User: How can a nanobody grip a surface that mixes positive charges with a greasy loop? The target is a DUF3223 domain-containing protein from Roseobacter sp.

Target sequence: MARKIPVTVGGIEYESKKDAIEHFKKMLNRYDIGDRVSAGDQAELHELVKRHPEAEARIGTGVESFSVRDGDFGTQCFSITRLDGTTQNFSFRACI

Starting nanobody, numbered sequentially: EVQLVESGGGLVQPGGSLRLSCAASGFTISDYFMAWFRQAPGKEREGVSGIYIDEGITYYADSVKGRFTISSDNAKNTVYLQMNSLRPEDTAVYYCARLLDDDLDSLTPEDFAYWGKGTLVTVSS

Predicted complex (target, then binder):
């Protein structure tokens, strides 16, 4: 049986990377491009983005909010709106 | 070992054409979503076109639709990007990339595991 490596995001433990990926994939799929992410989901995404290998660069001047914007190739992805008004897409998979 | 080697870049006048090649080794291109990205100076990498051969899927960015065509030669394990009607704003380093896993739900450059070194395309009069 393959080993599962737990992942913890903001105090929530997932039994594996696959479980964490499925959670955030389902979260993303509840939105359409242009939507602002709900307050509860934004709290989770803030903890998630801190795990990004380049978290400082992604966060920049600070997180004002999260939204869903265009990804590449006709997909959608999570995006940070920074305190200075700029935006930054990020991969939730890169944070796991 | 997985390697991606791009070729075919160069200097071309507006309205001209170039064909980029991405020779892959260490894996079979038809098993993965293969993509071309580009990066102009001072800008983030952006997806240009992608192909998932076994699924019969192709994608084009709106800015290149009708001008660029992605294709493959599975026997040569090579992906191509035919670029026609080139414009100065197409000037960039073009990268070939392979998706990390098989999930096409949300794609950014960070979701691609393997990258070539890139080939420069300059469109200038």
């Amino acid at each position: 049986m393959a080993r599962k490596i737990p992942v913890t995001v903001g105090g929530i433990e997932y039994e594996s990377k696959k479980d964490a990926i499925e959670h955030f994939k389902k979260m993303l799929n509840r939105y359409d491009i242009g939507d602002r992410v709900s307050a509860g989901d934004q709290a989770e995404l803030h903890e998630l983005v801190k795990r990004h290998p380049e978290a400082e660069a992604r966060i920049g001047t600070g997180v004002e909010s999260f939204s869903v914007r265009d990804g590449d190739f006709g997909t959608q992805c999570f995006s940070i709106t920074r305190l200075d008004g700029t935006t930054q897409n990020f991969s939730f998979r890169a944070c796991i | 070992e997985v390697q991606l080697v791009e070729s075919g870049g160069g200097l071309v006048q507006p309205g001209g054409s170039l064909r980029l090649s991405c020779a892959a080794s260490g894996f079979t291109i038809s098993d993965y979503f293969m993509a071309w990205f580009r990066q102009a100076p001072g800008k983030e990498r952006e997806g240009v076109s992608g192909i998932y051969i076994d699924e019969g899927i192709t994608y084009y960015a709106d800015s290149v639709k009708g001008r660029f065509t992605i294709s493959s030669d599975n026997a040569k394990n090579t992906v191509y990007l035919q670029m026609n009607s080139l414009r100065p704003e197409d000037t960039a380093v073009y990268y070939c990339a392979r998706l990390l896993d098989d999930d096409l739900d949300s794609l950014t450059p960070e979701d691609f595991a393997y990258w070539g070194k890139g080939t420069l395309v300059t469109v200038s009069s």

Model: It has to match both chemistries. At the start, acidic CDR3 residues meet target K25, R58 and R93, while binder F33, A35, F37, Y59, L107 and F112 surround target F73. Every structure and binding outcome here is a prediction from a modelled interface, not a measurement.

User: Call the best design so far the parent. Does the mutation G50S make a tighter or looser binder?

Model: Tighter, by prediction. In CDR2, glycine only grazes target F73, whereas serine rests against the ring, and binder Y59 gains contact with target G74. The small side chain probably fills a gap. This candidate becomes the parent.

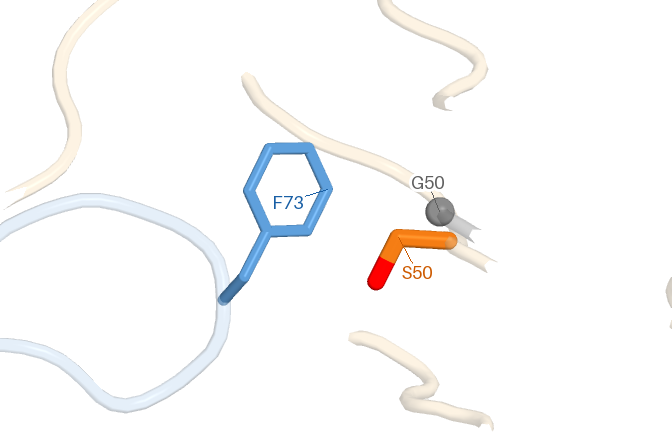
G50S beside target F73, with the old residue gray, the new one orange and the target blue. These views use one predicted model apiece and draw its polar contacts as dashes; the description keeps to bonds found in a majority of the models.

User: Which way does E110Y, in CDR3, shift affinity?

Model: Predicted affinity drops steeply. The glutamate forms a salt bridge with target R58 and hydrogen bonds with H52 and the S91 backbone. A bulky, neutral tyrosine probably cannot reproduce that network, and no reliable complex emerges. The parent stays.

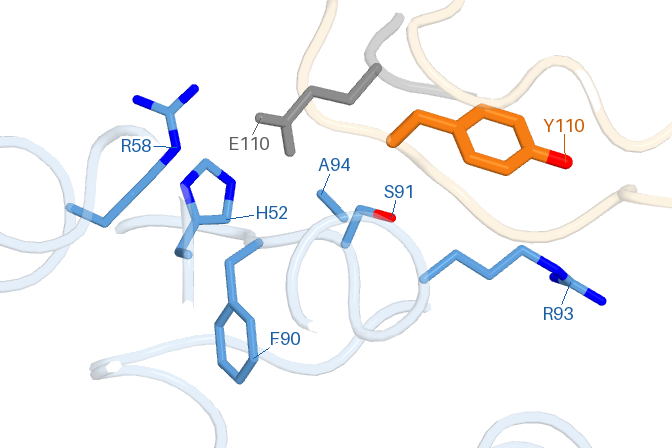
E110Y with target H52, R58 and S91.

User: Is neighbouring D111G beneficial, detrimental or neutral?

Model: Strongly detrimental in the model, with the binding mode left uncertain. Glycine gives up the aspartate's hydrogen bond to target S91 and may also make CDR3 floppier. D111 is kept.

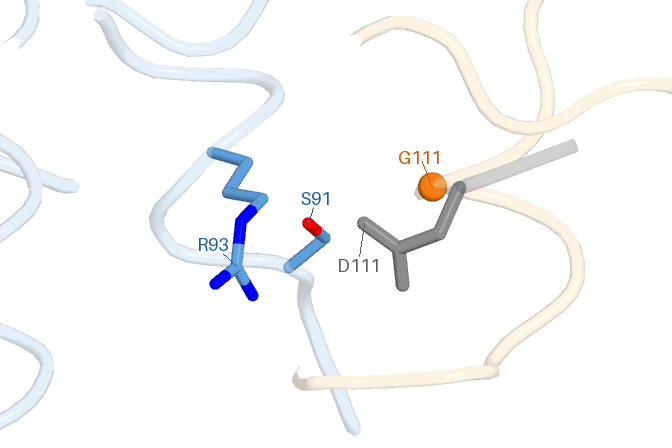
D111G with target S91 and R93.

User: True or false: L107R binds about as well as the parent?

Model: False; it is predicted to bind far worse. This CDR3 leucine lies against target F73 and T75, while its backbone hydrogen-bonds to D72 and T75. Arginine brings charge to a greasy spot, which may be costly in this parent, but there is no dependable structure to inspect. Leucine stays.

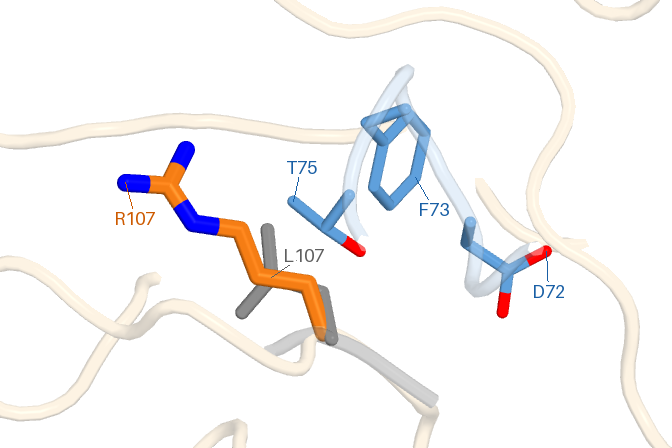
L107R with target D72, F73 and T75.

User: How does T108I stack up against the parent?

Model: Ahead on predicted binding. Threonine at this CDR3 position touches only target C77; isoleucine also reaches N89, F90 and S91. The larger nonpolar surface seems to outweigh the contact lost between binder E110 and target A94. The parent now carries G50S/T108I.

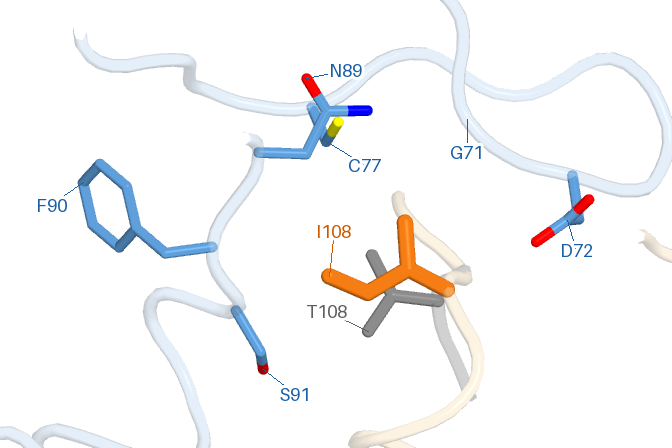
T108I with target C77, N89, F90 and S91.

User: Is D105N, also in CDR3, tighter or looser?

Model: Much looser, as computed. Asparagine still touches target K25 but loses the aspartate's salt bridge to it and the hydrogen bond to N29. Elsewhere, binder F37 loses contact with target D72, and binder Y59 loses its hydrogen bond to the target G74 backbone. These losses may add up, and the mutation is set aside.

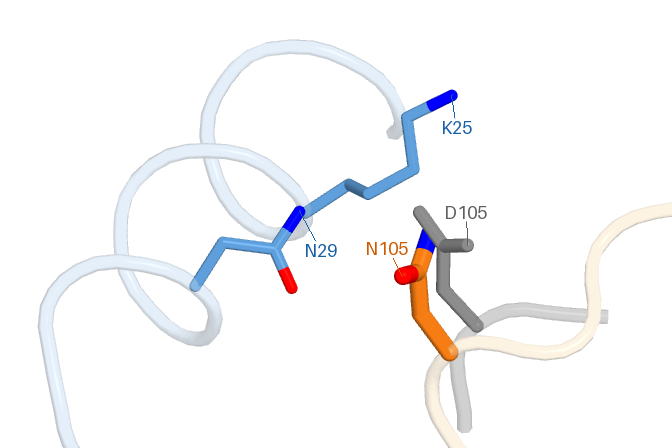
D105N with target K25 and N29.

User: Where does E55V/Y59H/D105N move affinity?

Model: In neither direction; predicted affinity is about unchanged. In CDR2, neither residue at 55 engages the target steadily, and H59 keeps tyrosine's contacts with target F73 and G74, including the hydrogen bond. N105 again gives up the salt bridge and the N29 bond, so those losses need not be decisive. Which accompanying mutation compensates is unclear, and the parent is unchanged.

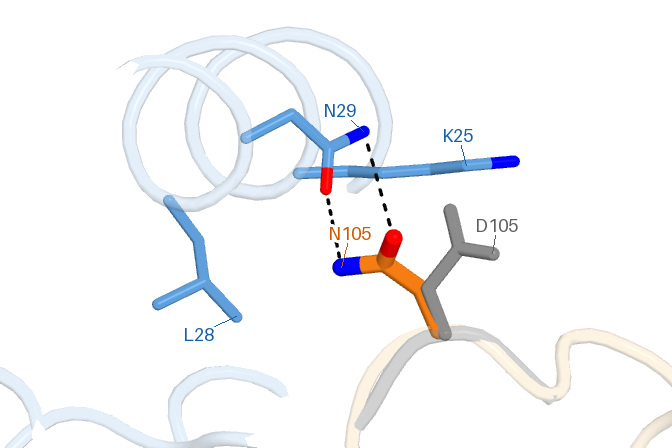
D105N in this combination, with target K25, L28 and N29.

User: What label does L107R earn now that the parent has I108?

Model: Detrimental, the model says. Arginine preserves the backbone bonds to target D72 and T75 but loses leucine's contact with F73, and binder D103 loses its salt bridge to target K25. New contacts, from binder L100 to target R93 and binder I108 to target G71, apparently fall short of repaying that. It is not adopted.

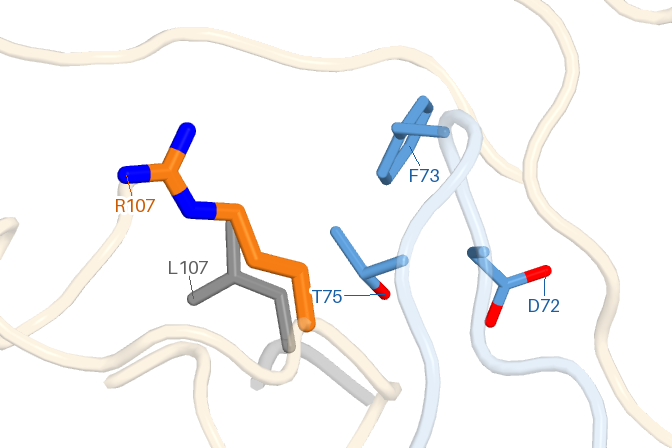
L107R in the I108 background, with target D72, F73 and T75.

User: L100S/D105N/L107R binds about as well as the parent: true or false?

Model: False; it is predicted to bind better. In CDR3, L100 has no lasting target contact, but serine hydrogen-bonds to target R93. N105 trades the salt bridge for a bond to the target K25 backbone, keeps the N29 bond and touches L28. R107 retains leucine's contacts, including target F73.

Binder D102 also gains salt bridges to target K17 and R93 and contact with I21, while binder D103 releases R93 and binder S106 loses its bond to the target Q76 backbone. The loop seems to resettle, accommodating two mutations that fare badly alone. S100 is never tested separately, so the credit belongs to the trio, which is carried forward.

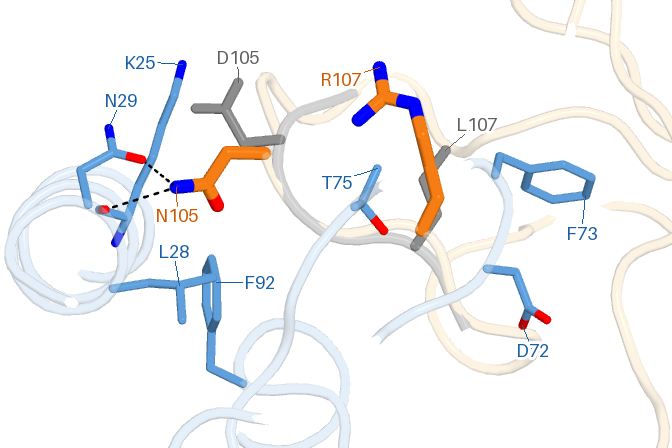
D105N and L107R with target K25, L28, N29, D72, F73 and T75.

User: How does D103F compare with this parent?

Model: Far behind, by prediction. This CDR3 aspartate sits near the like charge of target E22 but forms a salt bridge with K25. Phenylalanine removes both interactions and adds bulk, and no credible pose results. The bridge or the small size probably matters more than the repulsion, so D103 remains.

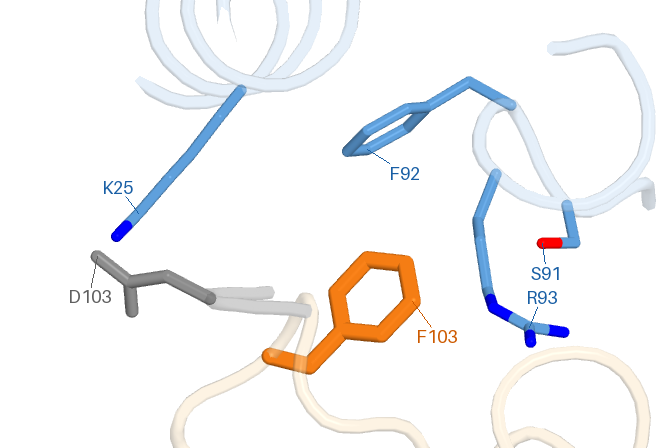
D103F laid onto the parent's pose, with target K25, F92 and R93.

User: Is the reversion I108T tighter or looser?

Model: Far looser in the prediction, without a trustworthy complex. Isoleucine now covers target G71, C77, F90 and S91. Earlier designs tolerate threonine, so the resettled loop may depend more on this packing. Isoleucine is retained.

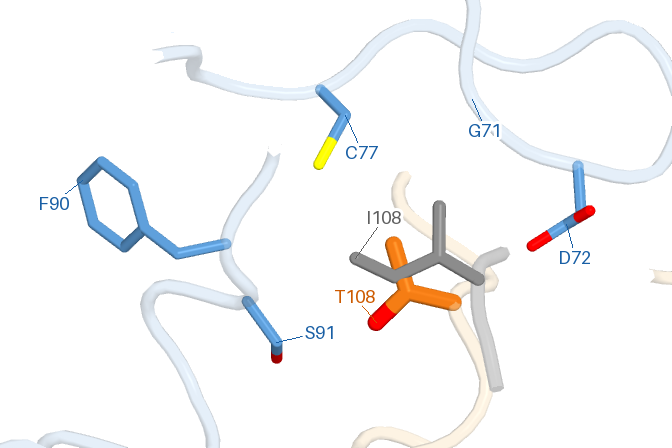
I108T with target G71, C77, F90 and S91.

User: Does S106Y, in CDR3, raise or lower affinity?

Model: It sharply lowers expected affinity. Serine nestles against target C77, where a tyrosine ring may simply lack room, although the model cannot place this candidate with confidence. Serine stays.

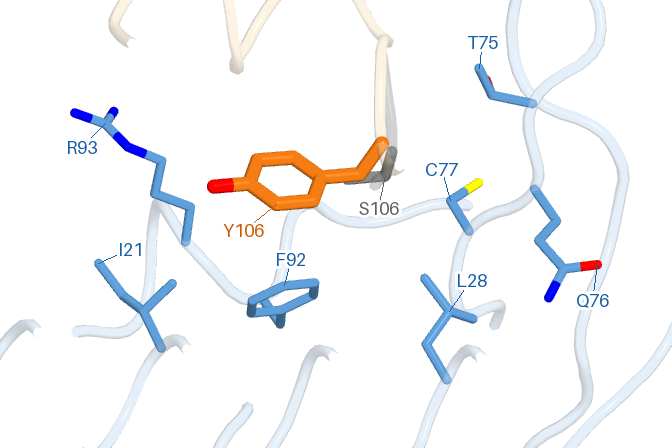
S106Y with target T75, Q76, C77 and F92.

User: Beneficial, detrimental or neutral for F112H?

Model: Predicted to be highly detrimental. This CDR3 phenylalanine forms part of the pocket around target F73. Smaller, more polar histidine presumably lines it poorly, and no convincing arrangement appears. The parent holds.

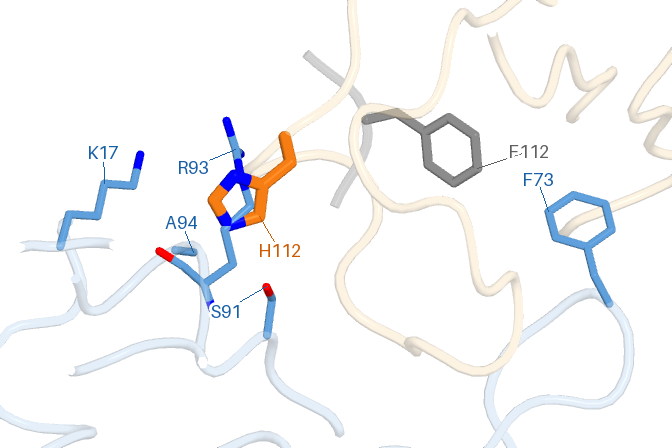
F112H laid onto the parent's pose, with target F73 and R93.

User: Is it true that Y59N/N105R/D111P and the parent bind about equally?

Model: No; its modelled binding is far worse, and its pose is uncertain. The mutations remove a ring lying on target F73 and G74, replace the asparagine bonded to target K25 and N29 with a long cation, and erase the bond to target S91. Any could contribute, and none is kept.

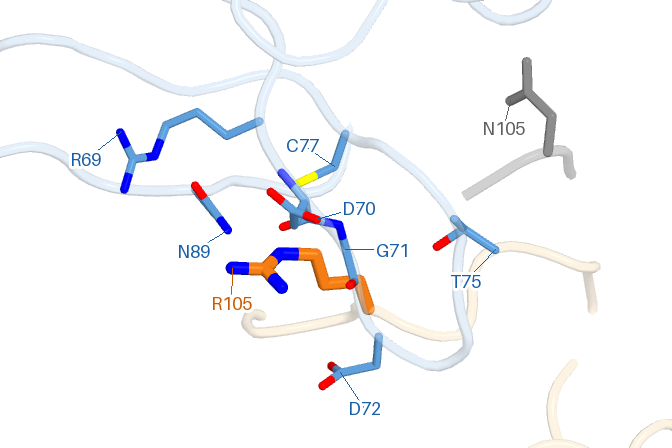
N105R laid onto the parent's pose, with target D70, D72 and T75.

User: Where does S106H/I108T/E110D stand against the parent?

Model: Far behind in predicted binding, with no reliable structure. Histidine adds bulk beside target C77, threonine offers less nonpolar surface to F90, and aspartate keeps the charge but may be too short for H52 and R58. I108T is already costly alone, so the other two cannot be judged separately. The parent stays.

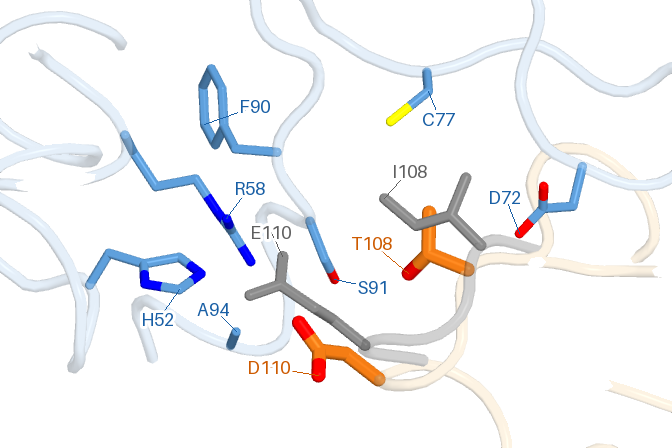
E110D and I108T with target H52, R58, C77, F90 and S91.

User: Is D111G tighter or looser on the current parent?

Model: Again much looser by prediction, and the binding mode is unresolved. The aspartate still hydrogen-bonds to target S91, and the same result in two backgrounds suggests that this side chain helps secure CDR3. D111 is kept.

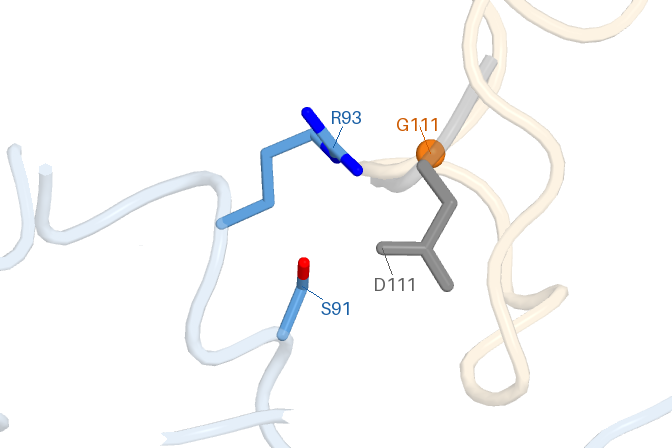
D111G in the current background, with target S91 and R93.

User: Which design comes out best overall?

Model: G50S/L100S/D105N/L107R/T108I, which has a confidently modelled interface and is predicted to bind far better than the start.

Its sequence: EVQLVESGGGLVQPGGSLRLSCAASGFTISDYFMAWFRQAPGKEREGVSSIYIDEGITYYADSVKGRFTISSDNAKNTVYLQMNSLRPEDTAVYYCARLSDDDLNSRIPEDFAYWGKGTLVTVSS

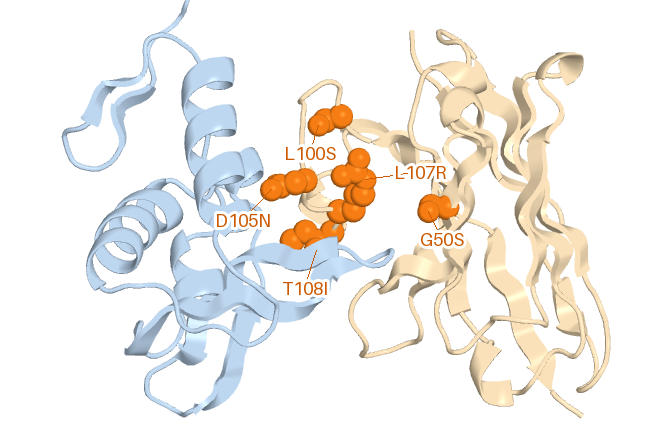
The whole complex, with the target pale blue, the binder pale orange and the mutated side chains as orange spheres.

User: What does this target want from a binder?

Model: The predictions favor a snug pocket for target F73, built from binder F33, A35, F37, S50, Y59 and F112, with nonpolar I108 covering target C77 and F90. They favor acids at binder 102, 103 and 110, facing target K17, R93, K25 and R58, and an aspartate at 111 bonded to target S91. The backbone at binder 107 pairs with target D72 and T75, while N105 and R107 are favored only together with S100.

They argue against bulky rings at binder 103, 106 and 110, glycine at 111, histidine at 112, threonine at 108, and introducing N105 or R107 alone.